A nanobody against an EthD family reductase from Sphingomonas

The surface covered by this nanobody ran along a helix of its target, an EthD family reductase from Sphingomonas, and onto a neighboring strand. The helix offered two arginines, and the strand a pair of valines.

The target sequence: MAILSLHYRMPEDGTFDFDYYTSEHLRLVQRIWGPLLTQVQVLKGVAAPGSQANPDFALITLLHFASDADLTSALAHPEAGSLQQDIANFSPVLPAMQFNSELAG

The starting nanobody: QVQLVQSGGGLVQAGGSLRLSCAASVRTFSDYYFGWYRQAPGKQRELVADISSDGSTEYADSGKGRFTISRDNAKNTVYLQMNRLKPEDTAVYYCHAWAPDNTTDQAWGQGTQVTVSS

Co-folded model of the target and the binder:
Amino acid sequence: MAILSLHYRMPEDGTFDFDYYTSEHLRLVQRIWGPLLTQVQVLKGVAAPGSQANPDFALITLLHFASDADLTSALAHPEAGSLQQDIANFSPVLPAMQFNSELAG
Amino acid sequence: QVQLVQSGGGLVQAGGSLRLSCAASVRTFSDYYFGWYRQAPGKQRELVADISSDGSTEYADSGKGRFTISRDNAKNTVYLQMNRLKPEDTAVYYCHAWAPDNTTDQAWGQGTQVTVSS
């Protein structure tokens, strides 16, 4: 099992468009990578208890793949570039991308 | 958790029509996006069409103009109308459901065979 995570920092200038992300960007993710994905988790940042400060990240997305091979296929997909191009429609900053495995509990 | 049950496949002559159905077992059907995908032998599963919670539709080029996705919120059912079928449409067709506001809530249907004879 392989997990690709994307961490979108809360912008200092401009806004993160949560509605576009959920209605349009996730739809594009499902169109291109849906058959390779086993799970999609999207975490919206919230302020810490008792704090008025914005969270460090607007959004964290976890994309689960059955294998490293499926993740490699997703990244090599001819239309993967359209996912990156779509980021400008909802985030003024590029996300940090990380490869993960599950730490056993 | 969403559960999906498919029906409506089978054998049809080229030029014919079929309608696929996908019945969803869910608390709030109107919150879900749905898609139809297909997988031919030795091929990857590919998108055919999708429909948003408010009814916005998108189509892959392979079926554009011939295939229509629709939803019936009263019956908790999504349909794929396939017209002017070609032998290259032969595949197992899968419905997919997911909730944009709770993305861990998703499922695939069991698949239904569509075979188009010349």

Residues were numbered sequentially along each chain, without an antibody numbering scheme. All structures and changes in binding came from computation, and none was measured. Each trial was compared with the current lead, initially the starting nanobody.

Trial 1 combined two swaps, Asp50Ala in CDR2 and Thr104Tyr in CDR3. The binder's Asp50 had formed salt bridges with target Arg27 and Arg31, while Thr104 had only grazed the strand from Gln39 to Gln41. Predicted binding was far weaker, and no reliable pose emerged. Losing both salt bridges was a plausible cause, though the bulky tyrosine could also have contributed.

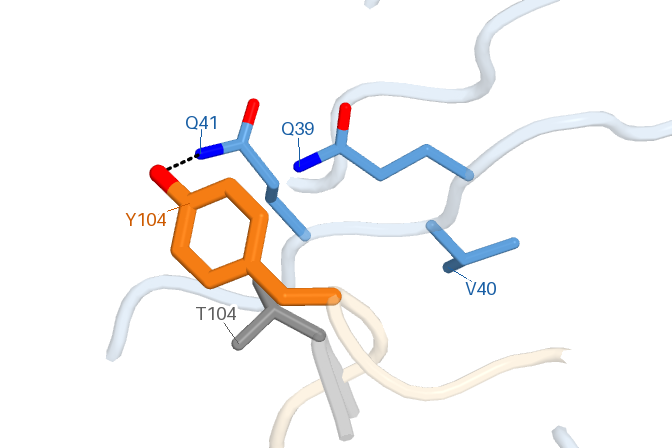
Thr104Tyr near target Gln39, Val40 and Gln41, with the old side chain in gray, the new one in orange and target residues in blue. Here and below, any dashes link polar atoms that lie close in one sampled model; the text goes by what most predictions agree on, which may be fewer bonds.

Trial 2 tested Asp101Tyr, at a CDR3 position with no persistent target contact. The variant ranked about level with the current lead. The tyrosine rested against target Thr22, but this extra contact apparently added little, and the swap was not kept.

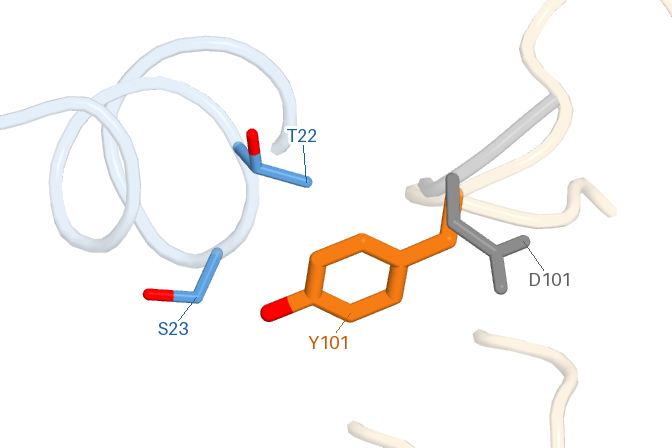
Asp101Tyr near target Thr22 and Ser23.

In trial 3, Ser52Tyr replaced a CDR2 serine that just brushed target Arg27. The design was predicted to bind much more weakly and could not be placed with confidence. A large ring may have crowded the arginine, which binder Tyr33, Asp50 and Ser56 already surrounded.

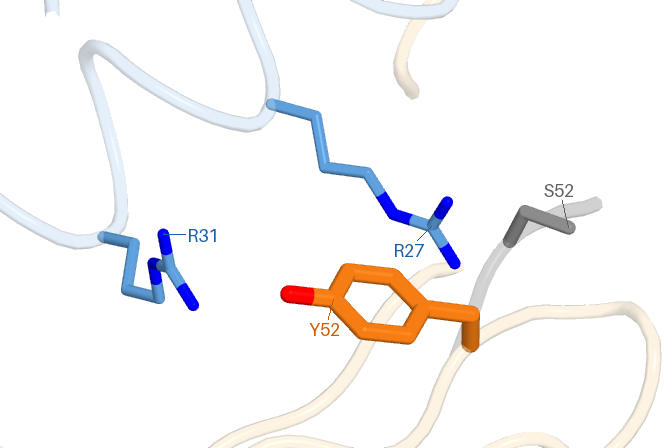
Ser52Tyr beside target Arg27 and Arg31.

Trial 4 moved one residue back in CDR2 with Ile51Val, where the isoleucine had made only glancing contact with target Arg27. Predicted binding was essentially unchanged. Valine touched the arginine just as lightly, suggesting that the missing carbon mattered little to the interface. The current lead retained isoleucine.

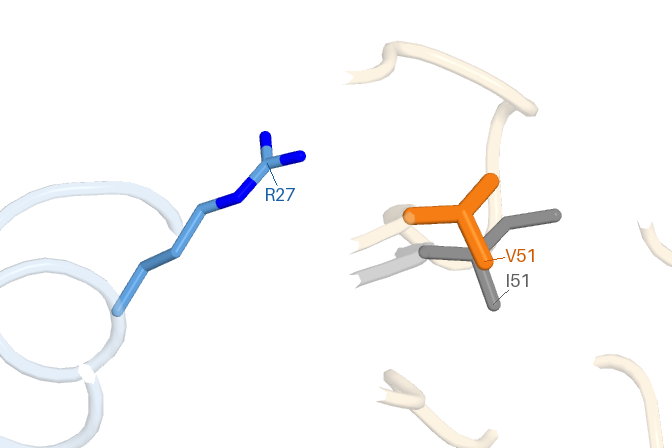
Ile51Val near target Arg27.

Trial 5 paired Ser52Tyr with His96Ile in CDR3. The serine had lain at the edge of target Arg27, and the histidine at the edge of Gln30. The pair ranked far lower, with no dependable pose. Since Ser52Tyr had done the same alone, the effect of the isoleucine could not be read.

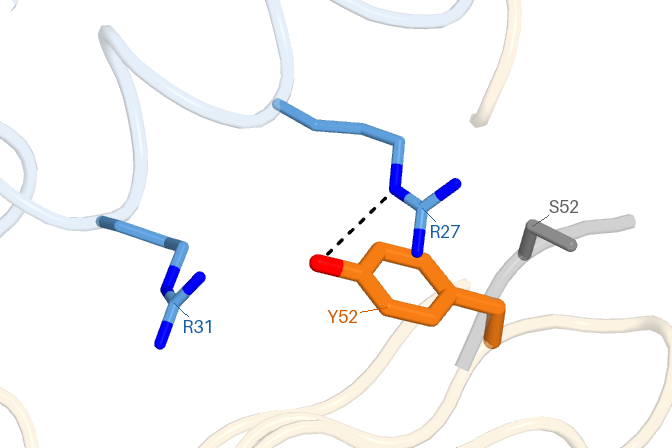
Ser52Tyr, one of the two swaps, with target Arg27 and Arg31.

Trial 6 made the single swap Asp50Asn, at the aspartate that bridged target Arg27 and Arg31. This was predicted to destabilize the complex severely, and the binder's placement became uncertain. Asparagine has nearly the shape of aspartate but no charge, so the negative charge was probably what the two arginines required.

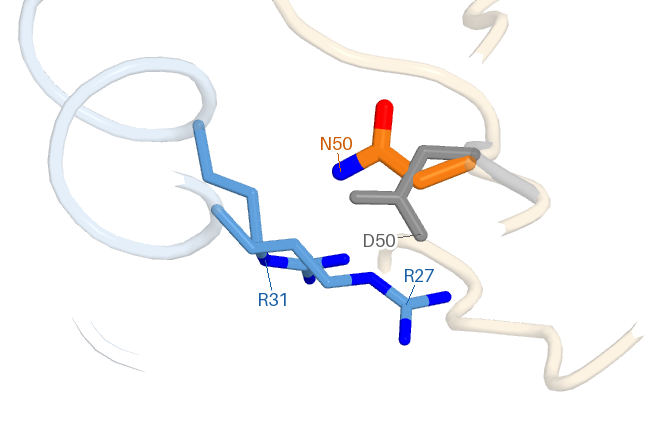
Asp50Asn laid onto the earlier design's pose, beside target Arg27 and Arg31.

Trial 7 turned to CDR1 with Tyr33His. The tyrosine had hydrogen-bonded to the backbone of target Ser23 and lain against Arg27. The variant was predicted to bind far more weakly and had no trustworthy pose. Histidine, although aromatic and polar, may have been too short to reach that backbone while covering the arginine.

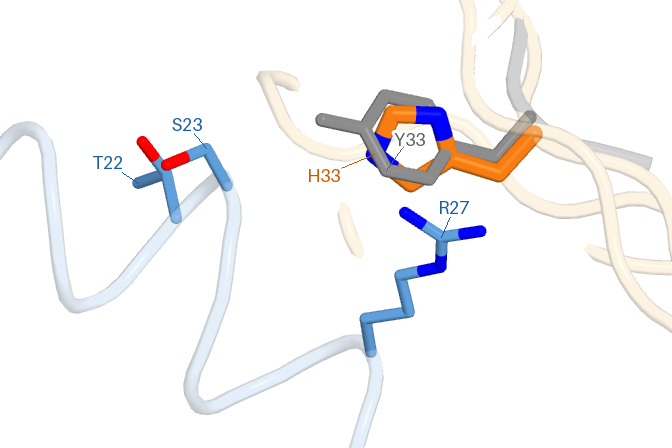
Tyr33His near target Thr22, Ser23 and Arg27.

Trial 8 brought together Asp50Ala and Ser56Arg in CDR2. The aspartate had paired with both target arginines, and the serine had made hydrogen bonds to Arg27, one through its own backbone. Together the swaps were expected to hurt badly, and the model settled on no clear pose. Removing a negative charge and adding a positive one likely suited this basic patch poorly, though their shares could not be separated.

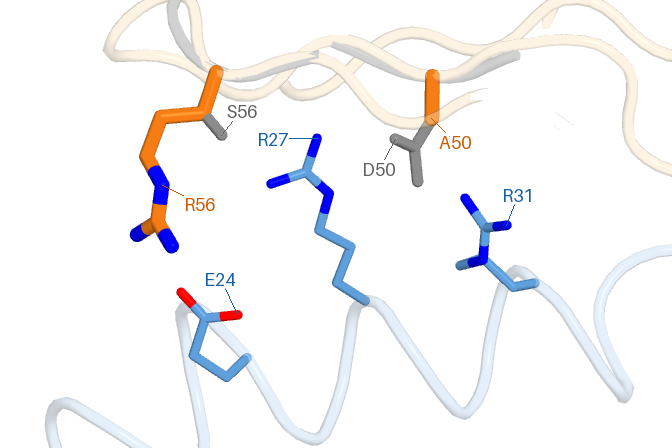
Asp50Ala and Ser56Arg laid onto the earlier design's pose, with target Glu24, Arg27 and Arg31.

Trial 9 tried Tyr33Gln, again replacing the ring that touched target Arg27 and bonded to the Ser23 backbone. Predicted binding was much weaker, with the pose left unresolved. Glutamine can make hydrogen bonds too, so this result and the histidine one suggested a need for tyrosine's particular reach and broad face.

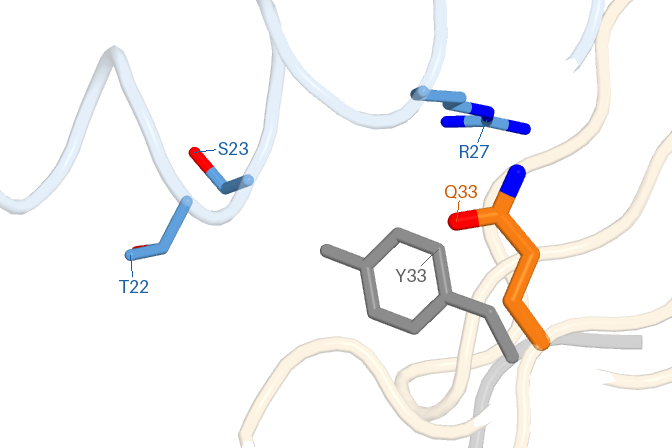
Tyr33Gln near target Thr22, Ser23 and Arg27.

Trial 10 shortened a CDR2 side chain with Glu58Asp. The glutamate had formed a salt bridge with target Arg31 and leaned on Arg27, while sitting near the like-charged Glu24. The ranking hardly moved. Aspartate kept the salt bridge but lost both the Arg27 contact and the closeness to Glu24, changes that may have offset each other. The swap was set aside.

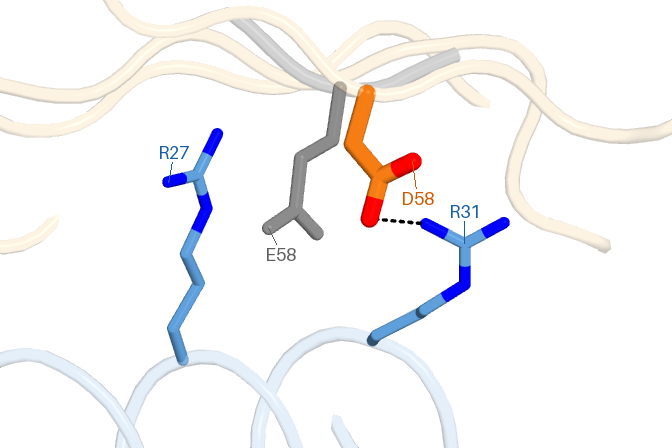
Glu58Asp beside target Arg27 and Arg31.

Trial 11 introduced Gln106Met in CDR3, where the glutamine had only skimmed target Gln30, Thr38, Gln39 and Val40. This design was predicted to bind much more tightly and became the current lead. Methionine settled against Gln39 and Val40. Its flexible, nonpolar side chain probably fitted the strand better than an amide, which is costly to strip of water unless it finds hydrogen-bond partners.

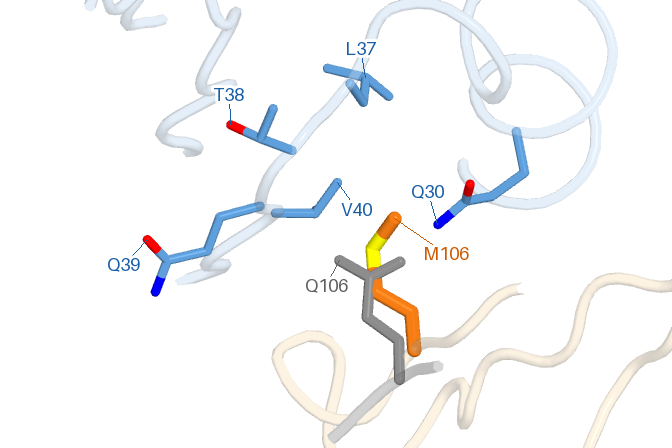
Gln106Met among target Gln30, Leu37, Thr38, Gln39 and Val40.

Trial 12 made His96Thr on that background, in which the binder's histidine now rested against target Gln30. The variant ranked far lower and yielded no convincing pose. A short, branched threonine may have left a gap where the flat ring had met the glutamine.

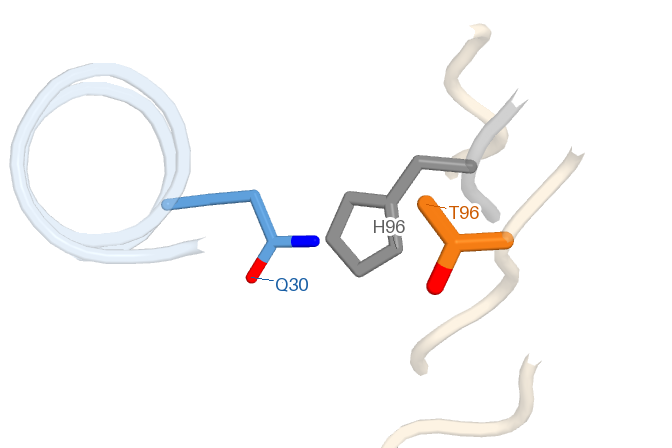
His96Thr beside target Gln30.

Trial 13 tested Thr103Pro in CDR3. The threonine had contacted target Val40 and Val42 and hydrogen-bonded to the backbone of both. The swap was predicted to stabilize the complex, and it joined Met106 in the current lead. Proline gave up those hydrogen bonds but stayed against both valines and reached Leu26. Elsewhere, binder Asp50 and Glu58 gained packing against target Arg31, while binder Thr104 lost its contact with Gln41. A nonpolar ring that filled this hydrophobic patch, and perhaps stiffened the loop, seemed to outweigh the lost bonds.

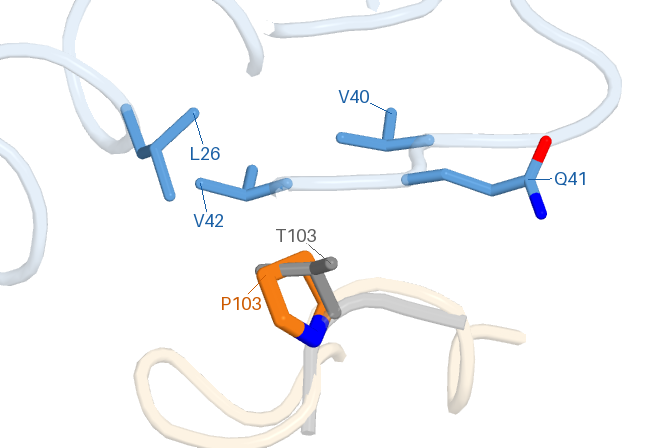
Thr103Pro near target Leu26, Val40, Gln41 and Val42.

Trial 14 combined Glu58Tyr with Asp101Lys. The glutamate had lain against target Arg31 and formed a salt bridge with it, while the aspartate had scarcely reached Thr22. Predicted binding was stronger, and both swaps entered the current lead. Tyrosine kept contact with Arg31 without the salt bridge, and lysine found no lasting partner. An aromatic ring can lie favorably against arginine, but neither swap was tested alone, so neither could take the credit.

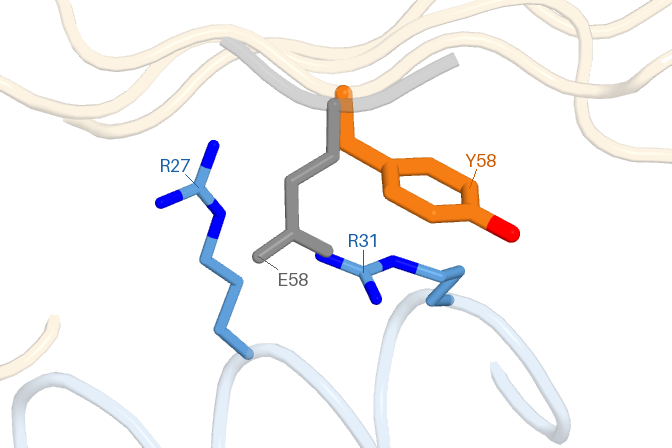
Glu58Tyr beside target Arg27 and Arg31.

Trial 15 applied Asp50Ser to the updated design, where the aspartate still bridged target Arg27 and Arg31. The swap was expected to hurt greatly, and no well-defined pose was found. Like asparagine, serine was polar but neutral, which again pointed to a need for the charge.

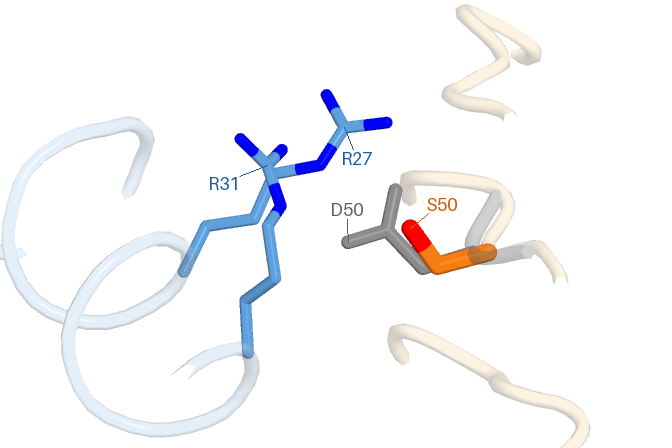
Asp50Ser laid onto the earlier design's pose, with target Arg27 and Arg31.

Trial 16 tried Ser52Glu, at the serine that lightly touched target Arg27. The design was predicted to bind far more weakly, and the current lead stood. Glutamate did contact Arg27 and form a salt bridge with it, but also came close to the negative Glu24. Meanwhile, binder Tyr33 lost its hydrogen bond to the Ser23 backbone, and binder Ser56 lost one to Arg27. As with tyrosine here, a larger side chain seemed to disturb a crowded site, this time with charge repulsion added.

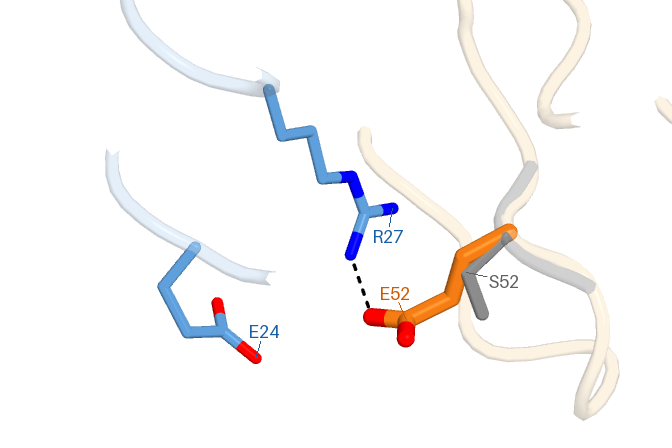
Ser52Glu near target Glu24 and Arg27.

The best design overall was therefore that of trial 14, carrying Glu58Tyr, Asp101Lys, Thr103Pro and Gln106Met. It was predicted to bind far more tightly than the start, with a confidently modelled interface.

Its sequence: QVQLVQSGGGLVQAGGSLRLSCAASVRTFSDYYFGWYRQAPGKQRELVADISSDGSTYYADSGKGRFTISRDNAKNTVYLQMNRLKPEDTAVYYCHAWAPKNPTDMAWGQGTQVTVSS

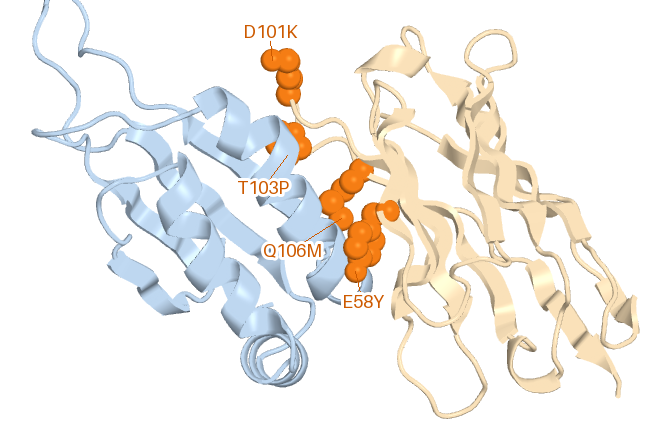
The whole final complex, with the target in pale blue, the binder in pale orange and side chains that differ from the start as orange spheres.

Along the target's helix, the predictions favored a negative charge at binder position 50 for Arg27 and Arg31, tyrosine at 33 for Ser23 and Arg27, a small serine at 52, and histidine at 96 against Gln30. Position 58 accepted either acid or, alongside Lys101, tyrosine. Binder Ser56 kept its bonds to Arg27, while Trp98 and the framework residues Tyr37, Arg45, Leu47 and Trp108 also lined the interface but were never varied.

Toward the strand, the predictions favored nonpolar side chains: proline at 103 against target Leu26, Val40 and Val42, and methionine at 106 against Leu37, Gln39 and Val40. Between them, binder Thr104 made a backbone-to-backbone hydrogen bond with Val40. The changes to avoid were neutralizing Asp50, shortening Tyr33 or His96, and enlarging Ser52, even when that offered a new salt bridge.